Client: My target is the molybdopterin synthase sulfur carrier subunit from Pseudomonadota, and my binder is an antibody Fv.

Target sequence: MNPITVLYFGDLMARLQIGRESLRLPMSVKDVAGLMKLLAMRGGDWRAAFSQARATLRVTVNKQDAGFDAALQGGDEVAFIESVSI

Starting design: VH: QVQLVQSGAEVKKPGASVKVSCKASGYDIADYGMNWVRQATGQGLEWMGGMIAEVGLTGYAQKFQGRVTMTTNTAISTAYMELSSLRSEDTAVYYCVRSPEGSDPSEKPYGIRPWGQGTLVTVSS VL: QSVLTQPPSASGTPGQRVTISCSGSSSNIGSTRVSWYQQLPGTAPKLLIYSNNKRPSGVPDRFSGSKSGTSASLAIGGLQSEDEADYYCAANDPSSPLPVVFGGGTRLTVL

A model of the two together, with the target as the first chain:
């Protein structure tokens, strides 16, 4: 399976101490919500960041606004954006 | 190191448009958000809008919705803000400002907030 | 009309401590990080505090920030004449994409 690219912007990047990563999805992960559960399993700040949807959390898939039910496939770019400041 | 250099001062008549440029150096402009903030003489700072080109996000303050367009030409490392239907109230210094966080893992200082030098736009009849 | 409320002016004498308040709401200060900017006359603003209470390199430790509930505060200890400037707080409003909100600014006079 081709990996996906995951990007973290704003408050997420600062809290998680990472701006991007390449990630191979388990076959059981089919959408953004599944990816968020996978990331939350890392514990700590990851669980706090990804265990629940929030009105402040935005998602794009391949540069398009997306819902948490958006389907994912190998090669996709997924960005999580929360509280980008100046 | 990281620098934002804006285009020069402009004098416009009411009803015209202005397009201010902001040339970035020292980083990849696509990797960070770019914001536009203005300040009328003797007044406070006003956020106009911003964009993150890498992820396809653009947002404008409601006050400017329909009059402002923000774009980025990554090939020449330049962001643009265009404001149309100018009024005397639009007389201000316009700043570009890079967001502090982006997708570039090589940059560590979260406290760097580069501002352009400002562009005075005067709208008078 | 600013979304974040700051006193329009503040003053102090050299060596004193001054605080500048910034009041917002649960949707901005209450749920996002606060920054503070110093603007000397005729110049672009300069970052003074980020992430509520952190100082960038080159900012003296007599500048400090704090946040409680829906309010933030900038404290300037050991006040000096060069601290005479306008000060702005800033936060996000995540109710729409990428919105940044500023306070109306506080003009600090050093007497």
């Amino acid at each position: 399976m081709n990996p996906i690219t995951v990007l973290y912007f704003g408050d997420l990047m600062a809290r998680l101490q990472i701006g991007r990563e390449s990630l191979r999805l388990p076959m059981s992960v089919k959408d953004v919500a599944g990816l968020m559960k996978l990331l939350a399993m890392r514990g700590g700040d990851w669980r706090a960041a990804f265990s629940q949807a929030r009105a402040t959390l935005r998602v794009t898939v391949n540069k398009q606004d997306a819902g948490f039910d958006a389907a994912l496939q190998g090669g996709d770019e997924v960005a999580f954006i929360e509280s980008v400041s100046i | 190191q990281v620098q934002l250099v804006q285009s020069g001062a402009e004098v416009k008549k009411p009803g015209a448009s202005v397009k201010v440029s902001c040339k970035a150096s020292g980083y990849d402009i696509a990797d960070y958000g770019m914001n536009w903030v203005r300040q009328a003489t003797g007044q406070g700072l006003e956020w106009m809008g911003g964009m993150i080109a890498e992820v396809g996000l653009t947002g404008y303050a409601q006050k400017f919705q329909g009059r402002v367009t923000m774009t980025t030409n990554t090939a020449i490392s330049t962001a643009y803000m265009e404001l149309s239907s100018l009024r005397s109230e639009d007389t201000a210094v316009y700043y570009c400002v890079r967001s502090p966080e982006g997708s570039d893992p090589s940059e560590k200082p979260y406290g760097i907030r580069p501002w352009g030098q400002g562009t005075l736009v005067t709208v008078s009849s | 009309q600013s979304v974040l409320t700051q006193p329009p002016s503040a003053s102090g004498t050299p060596g004193q401590r001054v605080t500048i308040s910034c009041s917002g709401s649960s949707s901005n200060i209450g749920s996002t990080r606060v920054s503070w900017y110093q603007q000397l006359p005729g110049t672009a603003p300069k970052l003074l505090i980020y992430s509520n209470n952190k100082r960038p390199s080159g900012v003296p430790d007599r500048f400090s920030g704090s946040k409680s509930g829906t309010s933030a505060s900038l404290a300037i200890g050991g006040l000096q004449s060069e601290d005479e400037a306008d000060y702005y707080c800033a936060a996000n409003d995540p109710s729409s994409p990428l919105p940044v909100v500023f306070g109306g600014g506080t003009r600090l006079t050093v007497l």

How does the starting design sit on the target?

Consultant: It has no reliably predicted pose, so there are no contacts to describe. Every structure and outcome here is computed, and none comes from an experiment. Residues are numbered sequentially along each chain, not by an antibody scheme, and I mark the binder's as heavy or light.

Client: What does heavy Y110F do?

Consultant: The mutant ranks about the same. Removing the hydroxyl from this CDR-H3 ring leaves the pose just as uncertain, and the starting design remains the current lead.

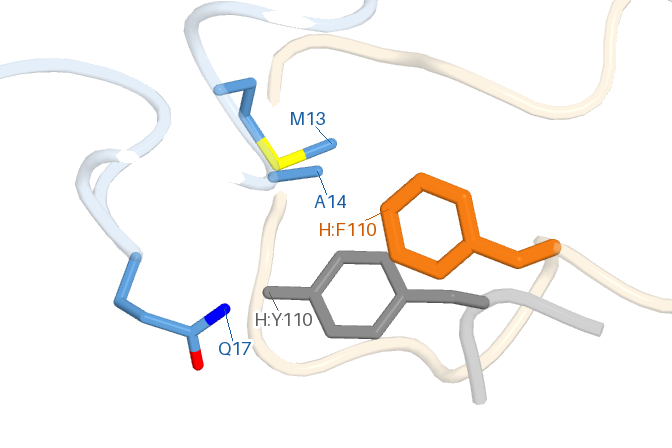
Heavy Y110F is shown with the old side chain in gray, the new one in orange, and target M13, A14 and Q17 in blue. Dashes in these pictures mark polar contacts in a single prediction; the description keeps to bonds found in a majority of the models.

Client: And heavy S103N?

Consultant: This is a far better predicted binder, and it becomes the current lead. The antibody now has a credible pose, with heavy N103 in CDR-H3 resting against target F9, on a strand, and G19, in a loop. The larger amide side chain may reach a surface that serine cannot, though there are no trustworthy earlier contacts to compare.

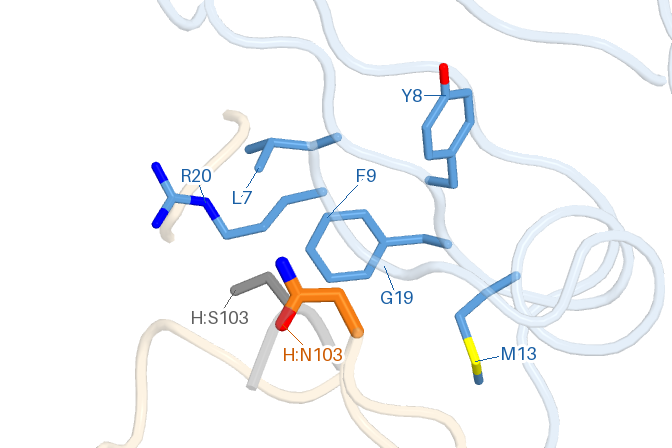
Heavy S103N is shown with target L7, Y8, F9, M13, G19 and R20.

Client: How does heavy L57M fare?

Consultant: It is predicted to bind worse, so the leucine stays. Either side chain at this CDR-H2 position lies against I81 on a target strand. Nearby, heavy V55 loses its contact with target I81 while heavy I52 gains one. The loop may settle less favorably, but that exchange does not clearly explain the decline.

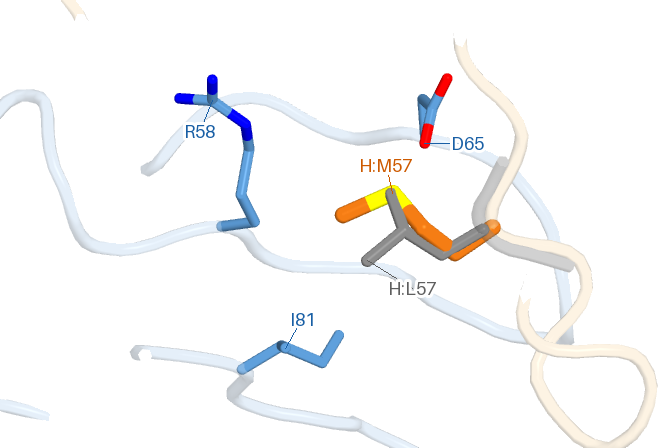
Heavy L57M is shown with target R58, D65 and I81.

Client: What about heavy G102Y + light N92A?

Consultant: Predicted affinity decreases sharply, and the pair is dropped. In the current lead, heavy G102 in CDR-H3 only grazes target F9 and M13, while light N92 in CDR-L3 sits against target S83 and hydrogen-bonds to the backbone of target V84. The mutant has no dependable pose. Tyrosine may crowd the loop, and alanine cannot make a side-chain hydrogen bond, but I cannot separate their effects.

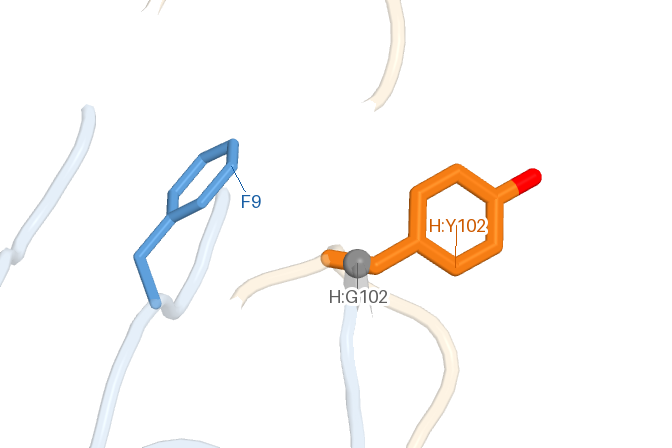
Heavy G102Y is shown with target F9.

Client: What happens with heavy D31K?

Consultant: The mutant ranks better and takes over as the current lead. The aspartate in CDR-H1 makes only glancing contact with target F9, whereas the lysine lies near target R20. Two positive charges would normally repel, so the contacts do not explain this gain.

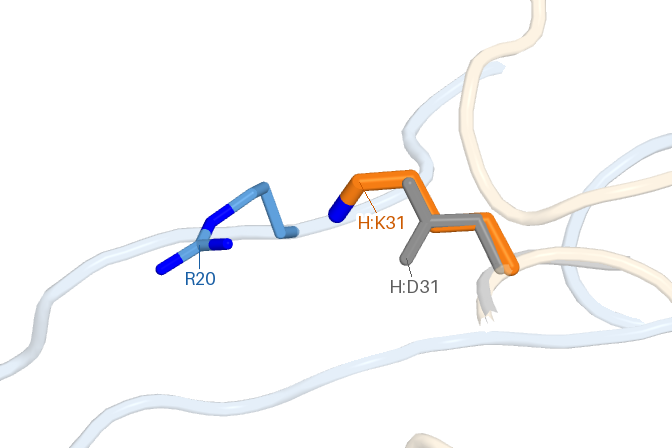
Heavy D31K is shown with target R20.

Client: And heavy L57M + heavy P100L?

Consultant: Predicted affinity increases, and both substitutions join the current lead. Heavy M57 now lies across target R58, T60 and I81, where leucine meets only I81. In CDR-H3, heavy L100 keeps the proline's contacts with S85 and I86, at the end of the target chain, and adds a backbone-to-backbone hydrogen bond with target S85. Unlike proline, leucine has a backbone NH to donate, which may allow that pairing. This mutant alone cannot divide the credit.

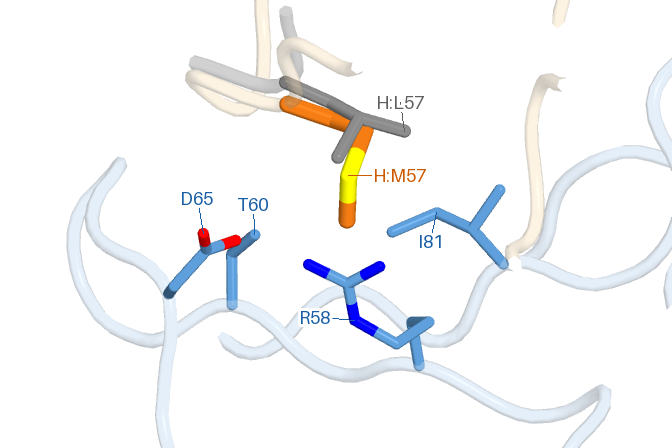
Heavy L57M is shown with target R58, T60, D65 and I81.

Client: What comes of heavy G111E + light R33Y?

Consultant: It is a poorer predicted binder, so neither is kept. Heavy position 111 in CDR-H3 has no consistent target contact either way. Light R33 in CDR-L1, however, forms a salt bridge with target D11 and hydrogen-bonds to target S85 and the S83 backbone. Tyrosine retains only the packing against target D11, and light S35 also loses its hydrogen bond to the target I86 backbone. Losing this polar network is the likely cause, though the glutamate may contribute.

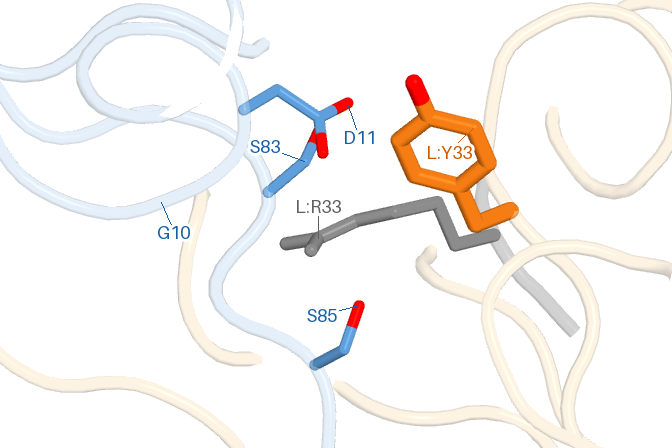
Light R33Y is shown with target G10, D11, S83 and S85.

Client: How about heavy I112S?

Consultant: Predicted affinity is essentially unchanged, and the current lead stands. Neither side chain at this CDR-H3 position steadily engages the target. Light P97 loses its contact with target I81 and its backbone hydrogen bond with target V84, at no evident cost.

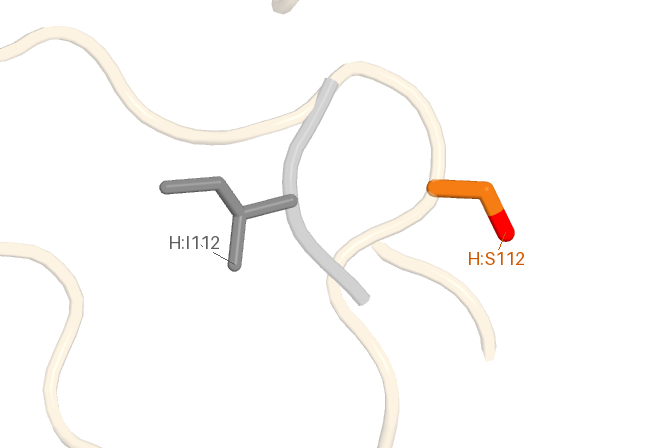
Heavy I112S is shown with the old binder laid onto the new pose and no target residue near enough to draw.

Client: What does heavy L100P do?

Consultant: This mutant is predicted to bind far worse, so leucine stays. Proline still touches target I86 but gives up the packing and backbone pairing with target S85. Heavy S99 and E101 pick up hydrogen bonds to that serine, apparently without compensating. This reversal isolates heavy L100 as important in the current lead, plausibly through its backbone bond. It does not tell us whether heavy M57 helps alongside it.

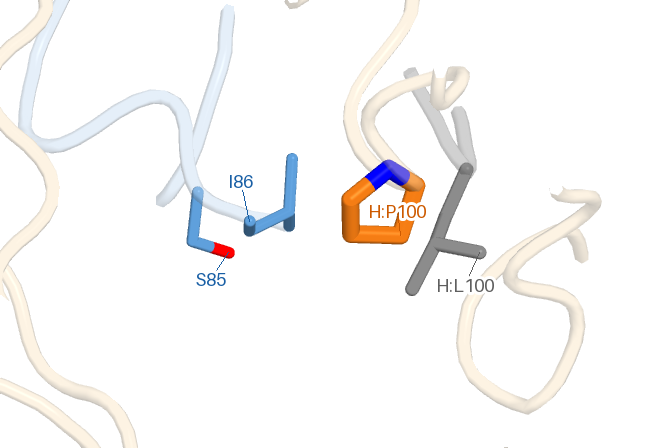
Heavy L100P is shown with target S85 and I86.

Client: And heavy V55H?

Consultant: It ranks far worse and is set aside. The valine in CDR-H2 nestles against target F9, A79 and I81, and its backbone hydrogen-bonds to target T60. Histidine contacts target L7, F9 and A79 and bonds to E77, but loses I81 and T60. Heavy N103 also loses the hydrogen bonds it makes in the current lead to the backbones of target Y8 and G19, and heavy K31 no longer lies near target R20. This hydrophobic patch on the strands seems to suit a compact, nonpolar side chain, with a larger polar ring disturbing the fit nearby.

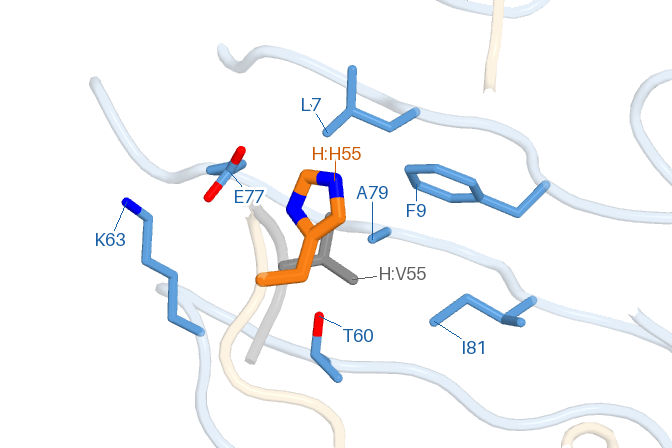
Heavy V55H is shown with target L7, F9, T60, K63, E77, A79 and I81.

Client: What about its neighbor, heavy G56Y?

Consultant: Predicted affinity decreases, and glycine is retained. Tyrosine leans on K63 in a target loop, which glycine hardly reaches. Yet light P97 loses its contacts with target R58 and I81 and its backbone bond with target V84. The bulk may shift the antibody, although heavy I112S sheds much of the same contact without penalty, so this is at most a partial explanation.

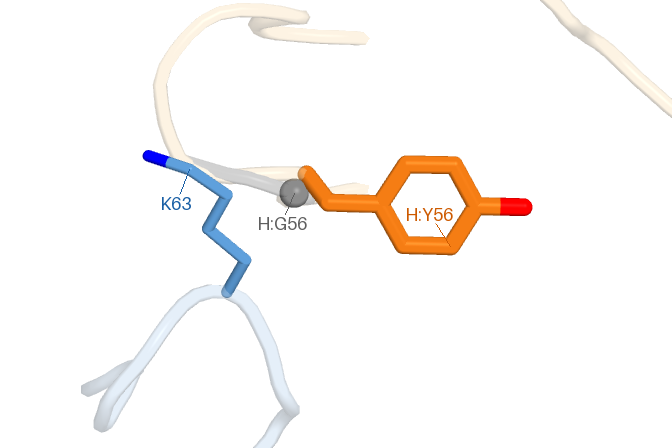
Heavy G56Y is shown with target K63.

Client: How does heavy G102E fare?

Consultant: The mutant is a poorer predicted binder and is not carried forward. Glycine skims target F9 and M13, while glutamate skims only M13, and heavy V97 loses contact with target I86. Both replacements tried here add a side chain where there is none, so the loop may need glycine's small size or flexibility. Only this mutant tests the position alone.

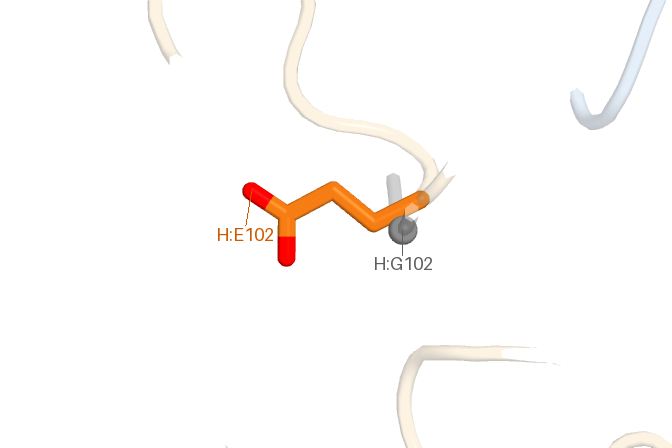
Heavy G102E is shown with no target residue close enough to draw.

Client: What happens with heavy E101D?

Consultant: It is predicted to bind about as well, so the current lead is unchanged. Both acidic side chains in CDR-H3 rest against target M13, suggesting that the exact length matters little. Heavy N103 loses its bond to the target Y8 backbone, and light P97 lets go of target I81 and V84, with no clear effect.

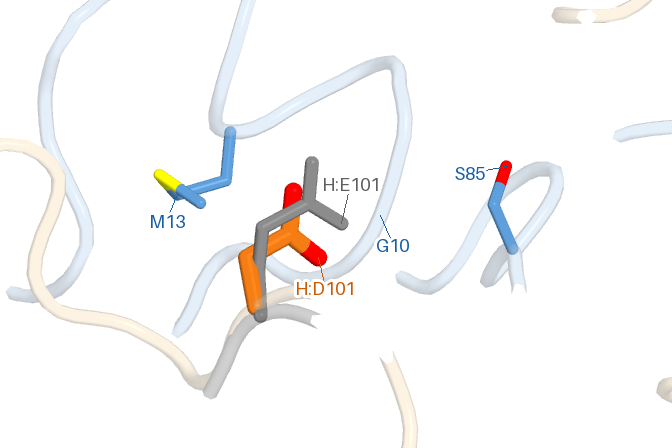
Heavy E101D is shown with target G10, M13 and S85.

Client: And heavy N103Q?

Consultant: The two rank about level, and asparagine stays. In the current lead it lies against target F9 and G19 and hydrogen-bonds to target R20 and the backbones of Y8 and G19. Glutamine keeps the packing but only the G19 bond. Meanwhile, heavy E101 gains contact with target G10, and heavy P105 loses target I18. Either amide appears to serve, perhaps because the contacts they share matter most.

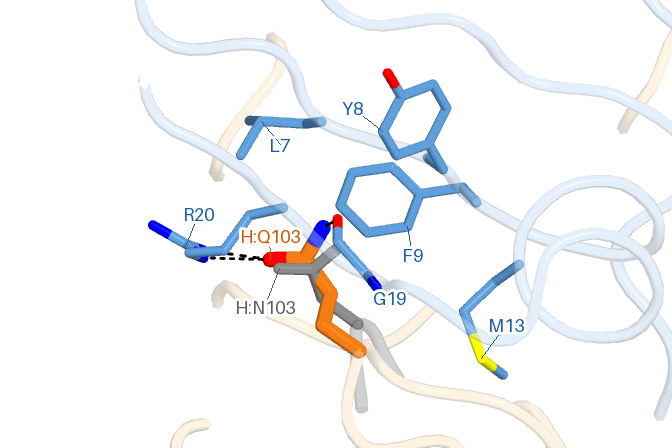
Heavy N103Q is shown with target L7, Y8, F9, M13, G19 and R20.

Client: What about light T32N + light R33F?

Consultant: This mutant ranks worse, and neither substitution is adopted. In CDR-L1, light N32 gains a hydrogen bond to target S83, which threonine only brushes. Light F33 still touches target D11 but loses the arginine's salt bridge and its bonds to target S83 and S85. Heavy N103 also loses its bond to the target Y8 backbone. Both aromatic replacements of light R33 accompany a decline, which suggests that its charge and hydrogen bonding matter, though neither is tested alone.

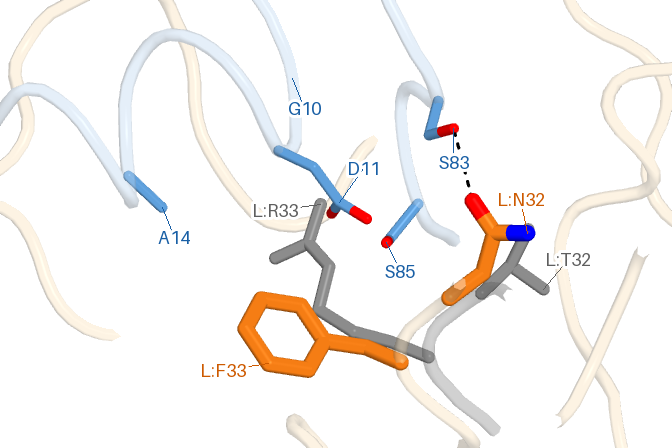
Light T32N + light R33F is shown with target G10, D11, A14, S83 and S85.

Client: Which design is best overall?

Consultant: The one carrying heavy D31K + heavy L57M + heavy P100L + heavy S103N, with the light chain unchanged. It is a far better predicted binder than the start, and its interface is modelled with confidence.

Final design: VH: QVQLVQSGAEVKKPGASVKVSCKASGYDIAKYGMNWVRQATGQGLEWMGGMIAEVGMTGYAQKFQGRVTMTTNTAISTAYMELSSLRSEDTAVYYCVRSLEGNDPSEKPYGIRPWGQGTLVTVSS VL: QSVLTQPPSASGTPGQRVTISCSGSSSNIGSTRVSWYQQLPGTAPKLLIYSNNKRPSGVPDRFSGSKSGTSASLAIGGLQSEDEADYYCAANDPSSPLPVVFGGGTRLTVL

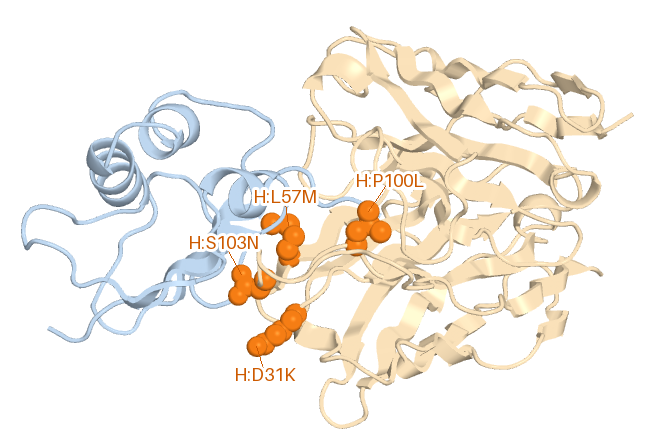
The whole final complex is shown with the target in pale blue, the binder in pale orange, and the side chains that differ from the start as orange spheres.

Client: So what does this target want from a binder?

Consultant: The predictions favor a grip on both its strands and its tail. On the strands, they favor a compact hydrophobic side chain at heavy 55, against target F9, A79 and I81, and an amide at heavy 103, beside target F9 and the neighboring G19 loop. At the tail, they favor leucine at heavy 100, pairing its backbone with target S85 and touching I86, while light N92 bonds to target V84. Arginine at light 33 appears to link that tail to target D11. Lysine at heavy 31 is favored for unclear reasons, and methionine at heavy 57 has no demonstrated benefit of its own.

The predictions argue against proline at heavy 100, histidine at heavy 55, bulky or charged replacements like those tried for the glycines at heavy 56 and 102, and probably aromatic rings at light 33. They tolerate a shorter acid at heavy 101 and serine at heavy 112, but reward neither.